Minibinder variants against a putative aldolase

The target is the putative 4-hydroxy-4-methyl-2-oxoglutarate aldolase from Halalkalibacterium halodurans.

Target sequence: MSQAEIDFITQFRTIPTTCISDALDGLTNLTSTIKPLNENDQVVGPARTVQVASGDNLAVLKAMYEASPGDVIVIDAKGDCTRAIAGDFVLGMAKTLGIAGFVVDGAIRDIRASKALNFPIFCRGTTIAASKKTGIGNINVPISCGGVPIRPGDLIVGDADGVTVIPKGQEENVLQKAKKKQADDEARERAISDNVMAIRAYLEKMIHPS

Starting minibinder sequence: SSKESFRRLLEDLLRLAEEQGIKDLAEIVREVLAKGINDLKVDAWLVQLHGFAKADGGKIDRDAAESFKRFFERWRRRNQ

Folding the sequences together gives this model.
Amino acid sequence: MSQAEIDFITQFRTIPTTCISDALDGLTNLTSTIKPLNENDQVVGPARTVQVASGDNLAVLKAMYEASPGDVIVIDAKGDCTRAIAGDFVLGMAKTLGIAGFVVDGAIRDIRASKALNFPIFCRGTTIAASKKTGIGNINVPISCGGVPIRPGDLIVGDADGVTVIPKGQEENVLQKAKKKQADDEARERAISDNVMAIRAYLEKMIHPS
Amino acid sequence: SSKESFRRLLEDLLRLAEEQGIKDLAEIVREVLAKGINDLKVDAWLVQLHGFAKADGGKIDRDAAESFKRFFERWRRRNQ
């Protein structure tokens, strides 16, 4: 992880995924079925990518072993929710290693214990069965996760609304645009919120384009 | 600036560590701030400890803090 990446992480933590999405024209958002386990989960960090073998999580353990503090483990299980990629033990180890969070195109388990970790987890759902540890997966390769191509080192941002991806190299431009969008949204909200007359004027303008 | 945002992050982490009586972490964060320590792994760890705390209502994860303390002790020996 570079100094520039640390600086971007610190700043993007304060910006909603909705503002980031708008700066990226909505093009890099993971499918809405990938949701945070806890509503308040938030993650920002570079992607460490994983493709798992069917019903297997050995590659996830390999990625965790190689990870640096602040990495986000992004797991392509192809939406397969028949076996959990991780439970509270794997997730607890990830948190202890300083991993920033998991983004799983698949399922997890041990939900009460996993929620109690307050470790950021974004996934399609939950299931009962454990994964095996016998398959050969791939780590640090380009993947598809939640319908989005993700390369190692792409910046992952997740909050209550979902997960978006900032392609590596675009961080500064996206940051400037997302900050402007956030400021504009706050200004508009101050101008019209809790004011029935201002709200009605705004709505009339929007529905009558000329 | 980005460097100002990082400094504010460390100051917030120090405040949380002091409030929660985590003396070893507080001492390390004070050292990082005072000496201007600029190591990418040290910085990444501190950012993550802060991130975990913010996600848990300000509560510092003690296991992650202990892992960082062990890492930092090894780092300090190499960089003295």

Every structure and every effect on binding here is computed rather than measured.

1. We begin with L40V, in the binder's third helix, which is predicted to destabilize the complex severely. The leucine rests against target S2 and Q3, and with valine the model cannot place the binder reliably. A shorter side chain that branches near the backbone may lose that reach and suit the helix less well. The starting design remains the running best.

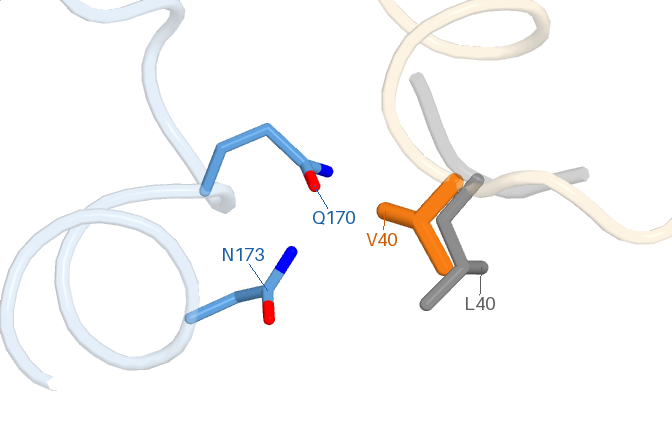
L40V near target Q170 and N173, with the old binder overlaid on the new pose, the old side chain gray, the new one orange and target residues blue. The close-ups each come from a single predicted structure, whose polar contacts are dashed; the description keeps to bonds found in a majority of the models.

2. H50L, in the same helix, is predicted to be harmless. The histidine hydrogen-bonds to target R13, whereas leucine finds no lasting partner. New contacts elsewhere, such as binder L9 against target T10, may offset the loss. We keep H50.

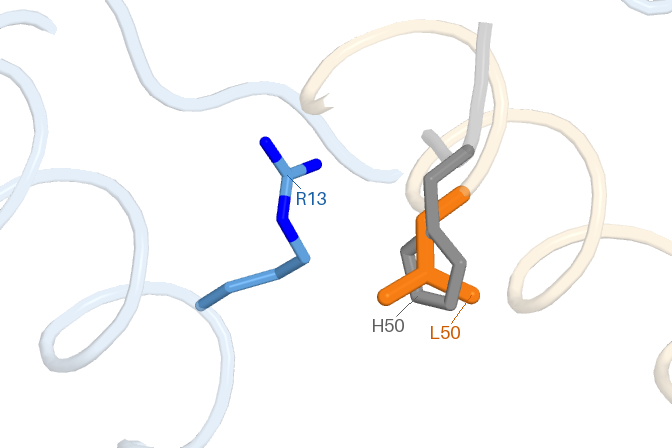
H50L, shown with target R13.

3. With A44W, the design is far less likely to bind, by the model. This third-helix alanine sits against target M1 and P69, and the tryptophan variant has no convincing docked position. Presumably there is too little room for a double ring, and the alanine stays.

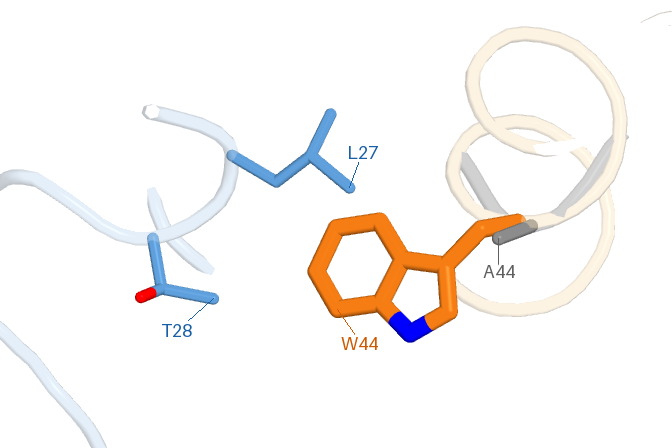
A44W with target L27 and T28, the old binder superimposed on the new pose.

4. In the first helix, F6N gives a variant predicted to bind worse. The phenylalanine lies against target I6, and with asparagine the binder's placement becomes uncertain. A short polar side chain may cover that isoleucine poorly, so F6 remains.

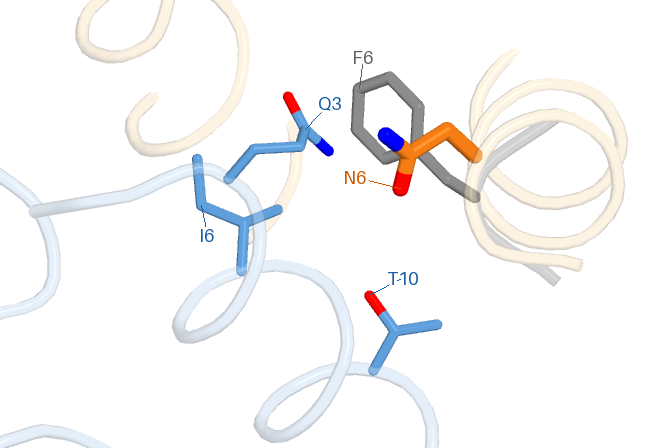
F6N beside target Q3, I6 and T10.

5. L40T, Q48F and A55T, all in the third helix, are together predicted to be very harmful. Beforehand, binder L40 meets target S2 and Q3, binder Q48 meets target G70, G98 and A100, and binder A55 grazes target N118. Afterward there is no dependable pose. Threonine resembles the valine already tried at position 40, but we cannot separate the mutations, and none is kept.

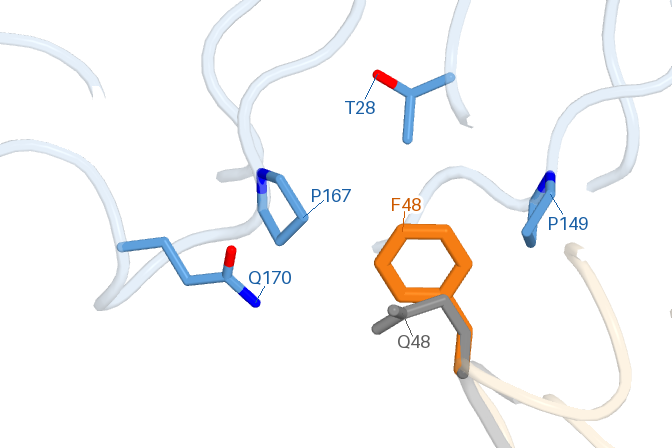
Q48F with target T28, P149, P167 and Q170, the old binder overlaid on the new pose.

6. The combination S2A, F52N and D56R is predicted to stabilize the complex greatly. In the first helix, A2 still touches target D7 but lacks the serine's hydrogen bond. In the third, F52 lies against target K95, G98 and F119, while its replacement only brushes target R13, Q42 and P120. In the following loop, R56 hydrogen-bonds to target N118, just as the aspartate does. Elsewhere, binder K41 reaches target P69, and binder G51 gains a backbone hydrogen bond with target R13. The helix may be seating better, though no single mutation can take the credit. This variant becomes the running best.

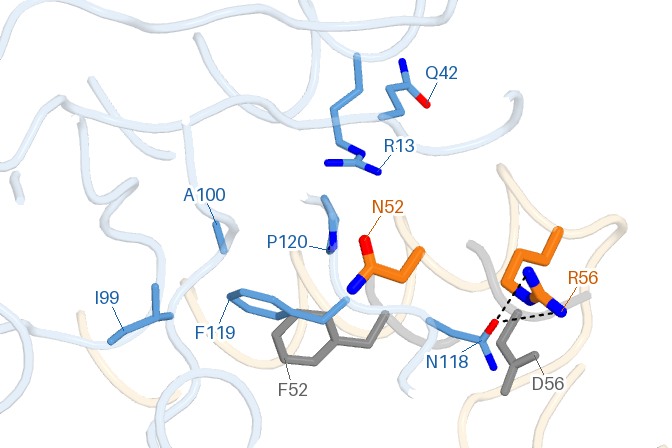
F52N and D56R among target residues including R13, Q42, N118, F119 and P120.

7. A55N leaves predicted binding about where it is. At this third-helix position, alanine skims target N40 and Q42, and asparagine makes a hydrogen bond to that glutamine. Meanwhile binder R56 loses its packing against target N118, which may cancel the benefit. The running best is unchanged.

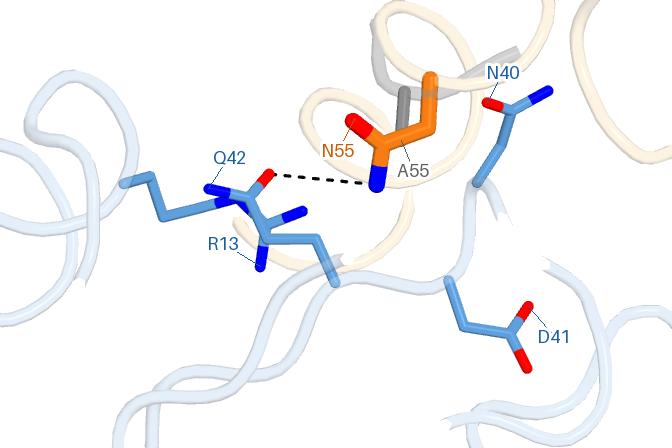
A55N with target R13, N40, D41 and Q42.

8. A64W, in the fourth helix, is predicted to be harmful, though with some doubt. Alanine hardly reaches target K95, while tryptophan hydrogen-bonds to its backbone and lies against target K95, F119 and P120. These added contacts do not explain the result, and we leave the mutation out.

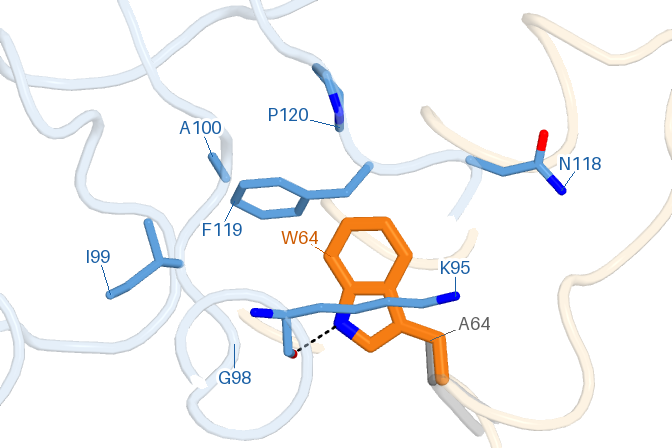
A64W among target residues including K95, F119 and P120.

9. The loop mutation N38D is predicted to be neutral. Both asparagine and aspartate make only glancing contact with target Q3, so the added charge probably has little to act on. N38 stays.

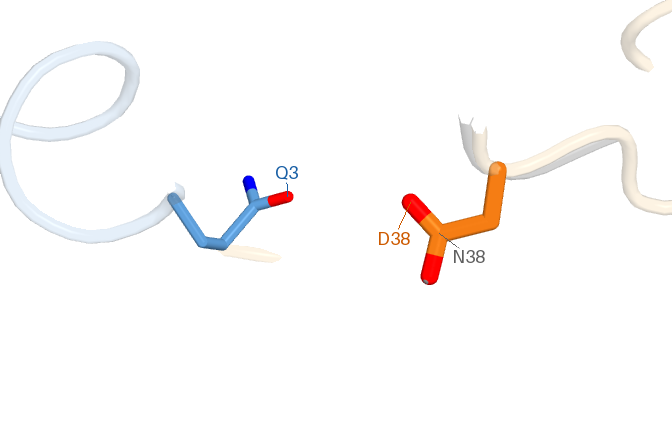
N38D next to target Q3.

10. D63F, in the fourth helix, makes the design much less likely to bind, by the model. Aspartate is only just in contact with target K95, and phenylalanine presses against it. Losing a negative charge near that lysine may cost more than the ring supplies. We retain D63.

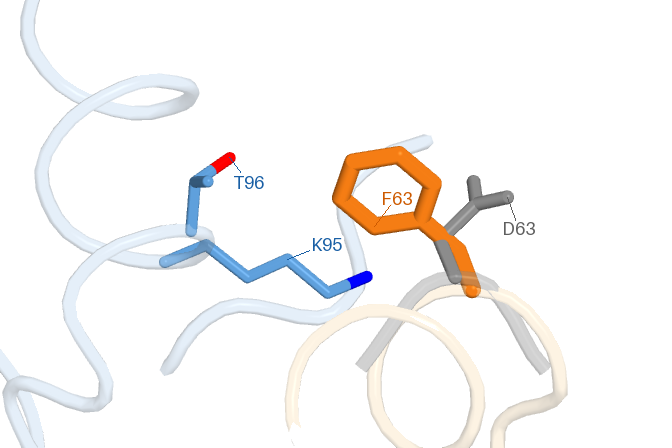
D63F with target K95 and T96.

11. Back in the third helix, W45F probably destabilizes the modelled complex. Both rings lie against target P69, L97 and G98, so the partners alone offer no explanation. The larger tryptophan may cover this nonpolar patch more fully, and it stays.

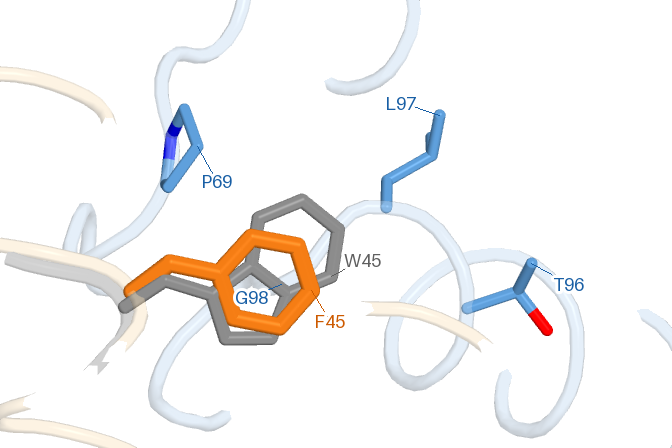
W45F against target P69, T96, L97 and G98.

12. The variant carrying D43Y, Q48D and R56N is predicted to bind far worse. In the running best's third helix, D43 grazes target Q3 and I6, while Q48 touches target A100 and hydrogen-bonds to the backbone of target V44. The binder's loop residue R56 engages target N118. With all three replaced, the model finds no trustworthy arrangement. We cannot assign the blame, and all three mutations are dropped.

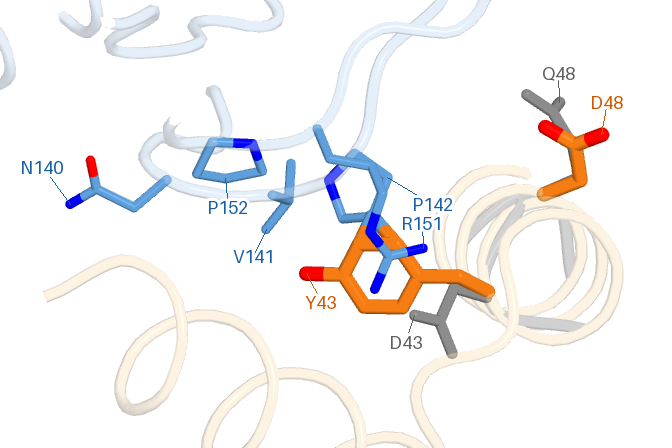
D43Y and Q48D with target N140, V141, P142, R151 and P152, the old binder superimposed on the new pose.

13. D43K is predicted to be helpful. Where aspartate scarcely meets target Q3 and I6, lysine hydrogen-bonds to the first and lies along the second. Its long hydrocarbon stem and charged tip plausibly suit this mixed surface. Binder Q48 also gains a hydrogen bond to the backbone of target G98. D43K joins the running best.

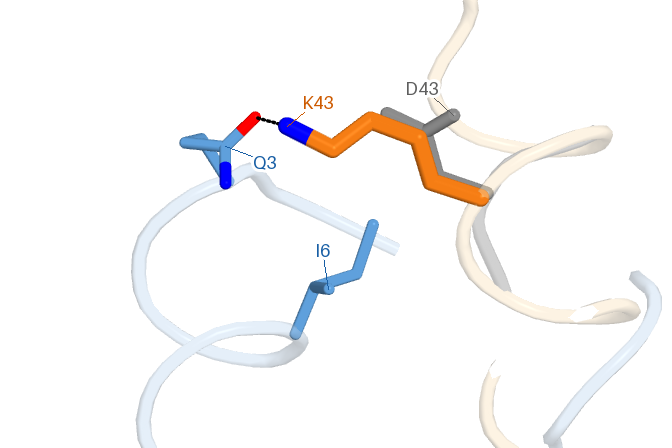
D43K with target Q3 and I6.

14. One helical turn along, V47L is predicted to stabilize the complex slightly. Valine only brushes target I6, I9, T10 and R13. Leucine settles against the first three and makes a backbone hydrogen bond with the arginine, which also gains a hydrogen bond from binder H50. The extra carbon seems to close a gap to the target helix, and we carry V47L forward.

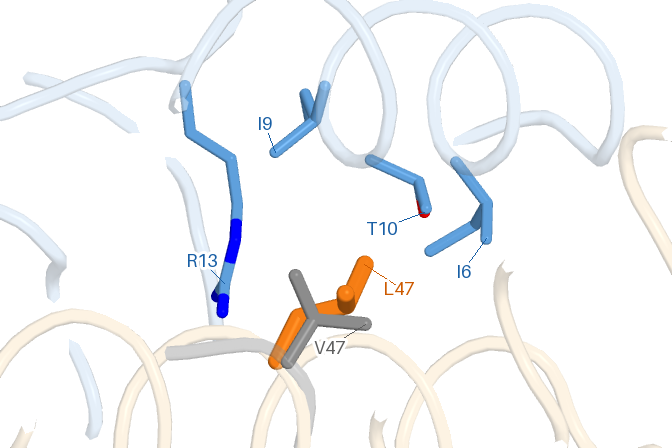
V47L facing target I6, I9, T10 and R13.

15. F6Q is predicted to be harmless. In the running best, the phenylalanine merely skims target T10, whereas glutamine rests on it and hydrogen-bonds to target D7. Why the contrast with F6N? Glutamine reaches farther, and in this background the ring has no steady contact with target I6 to lose, so either could matter. With no clear gain, F6 stays.

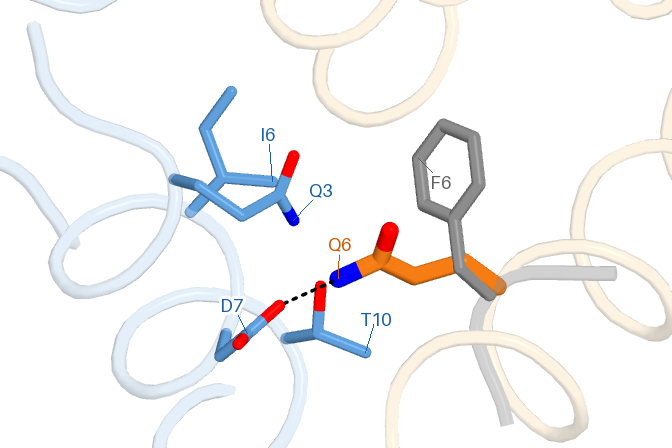
F6Q with target Q3, I6, D7 and T10.

16. The A2W variant is predicted to bind worse. Alanine touches target D7, and tryptophan touches both target D7 and Q3, but binder W45 loses contact with target T96. Bulk at the start of the first helix may shift the binder unfavorably. We keep A2.

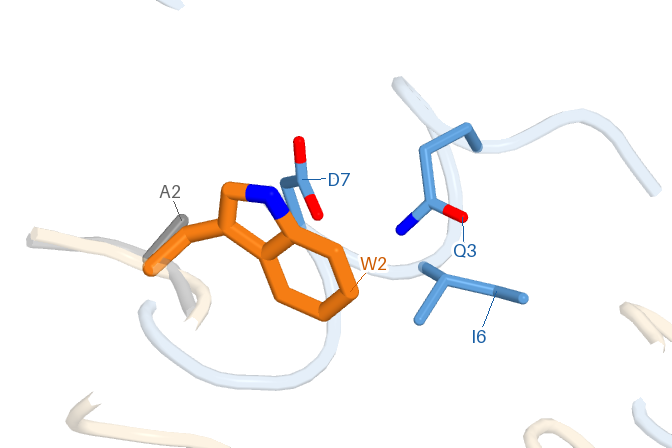
A2W beside target Q3, I6 and D7.

17. R70E, in the fourth helix, makes essentially no difference to predicted binding. Neither side chain holds a contact with the target, which is probably why the charge reversal is tolerated. It is not adopted.

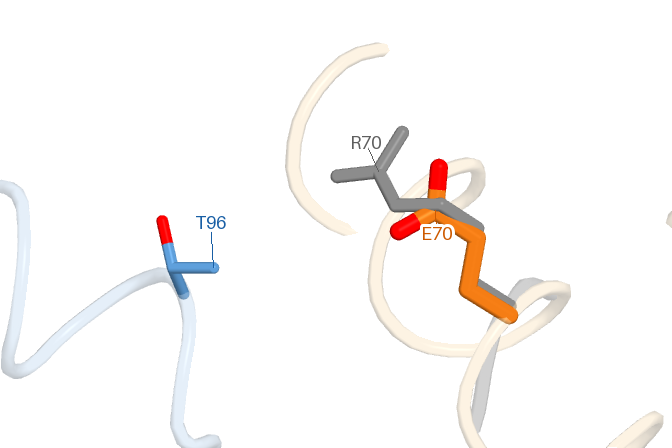
R70E, shown with target T96.

18. L47T is predicted to destabilize the complex. Leucine spans target I6, I9 and T10, while threonine reaches only I6. Target R13 also trades its hydrogen bonds with binder L47 and H50 for ones with binder G51 and N52. Like valine, threonine appears too short to fill this space, and L47 remains.

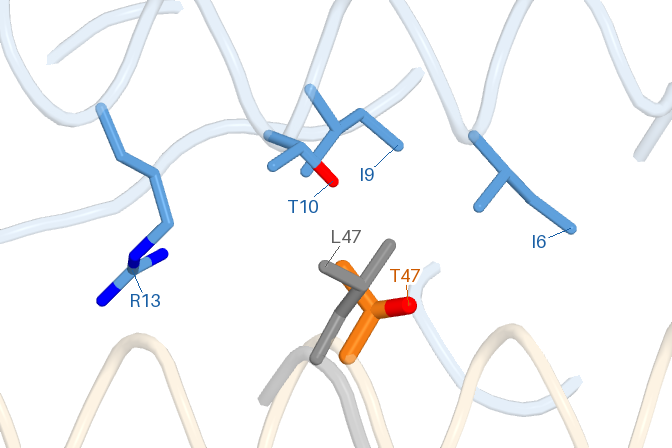
L47T facing target I6, I9, T10 and R13.

19. S5R, in the first helix, makes the design slightly more likely to bind, by the model. Serine hardly touches target T10, whereas arginine forms a salt bridge with target D7 and leans on target Q11. Length and positive charge plausibly both help beside that aspartate. Binder F6 also regains target I6, and binder N38 now hydrogen-bonds to target Q3. S5R enters the running best.

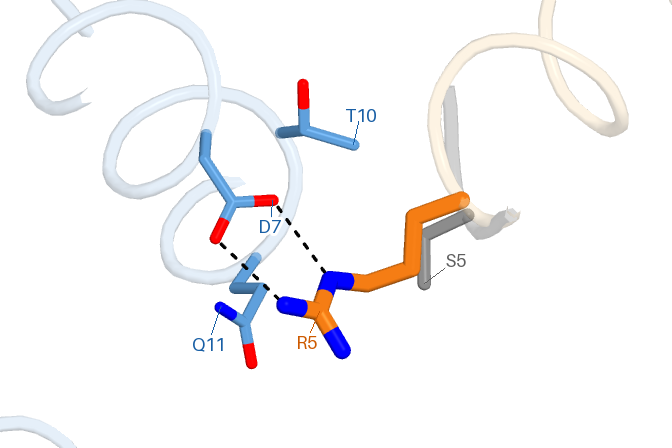
S5R with target D7, T10 and Q11.

The best design overall carries S2A, S5R, D43K, V47L, F52N and D56R. Its interface is confidently modelled, and it is predicted to bind far better than the start.

Final sequence: SAKERFRRLLEDLLRLAEEQGIKDLAEIVREVLAKGINDLKVKAWLLQLHGNAKARGGKIDRDAAESFKRFFERWRRRNQ

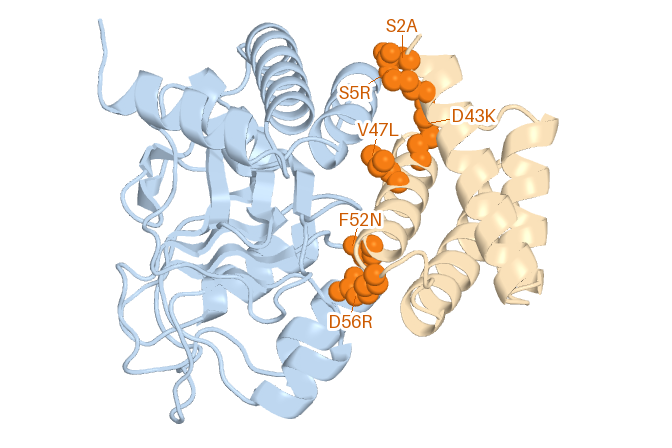
The final complex, with the target pale blue, the binder pale orange and side chains that differ from the start as orange spheres.

So what does this target want? The predictions favor an interface carried by the binder's third helix, with closely sized side chains. They favor leucine at 40 against target S2 and Q3, a small alanine at 44 against target M1 and P69, and probably tryptophan at 45 over target P69, L97 and G98. Facing the target helix that bears I6, they prefer reach: lysine at 43 and leucine at 47. Binder Q48 contacts the target's backbone, though it is never mutated alone.

Around that core, the predictions slightly favor arginine at binder position 5, opposite target D7, and strongly prefer aspartate to phenylalanine at 63, near target K95. Binder A2, N52 and R56 are supported only as a set. Binder positions 38, 50, 55 and 70 tolerate the single mutations tried.

The predictions argue against short branched residues at binder positions 40 and 47, asparagine at 6, and tryptophan at 2, 44 and probably 64. At positions 2, 63 and 64, a large ring adds contacts without improving predicted binding, so more contact alone is a poor guide to this surface.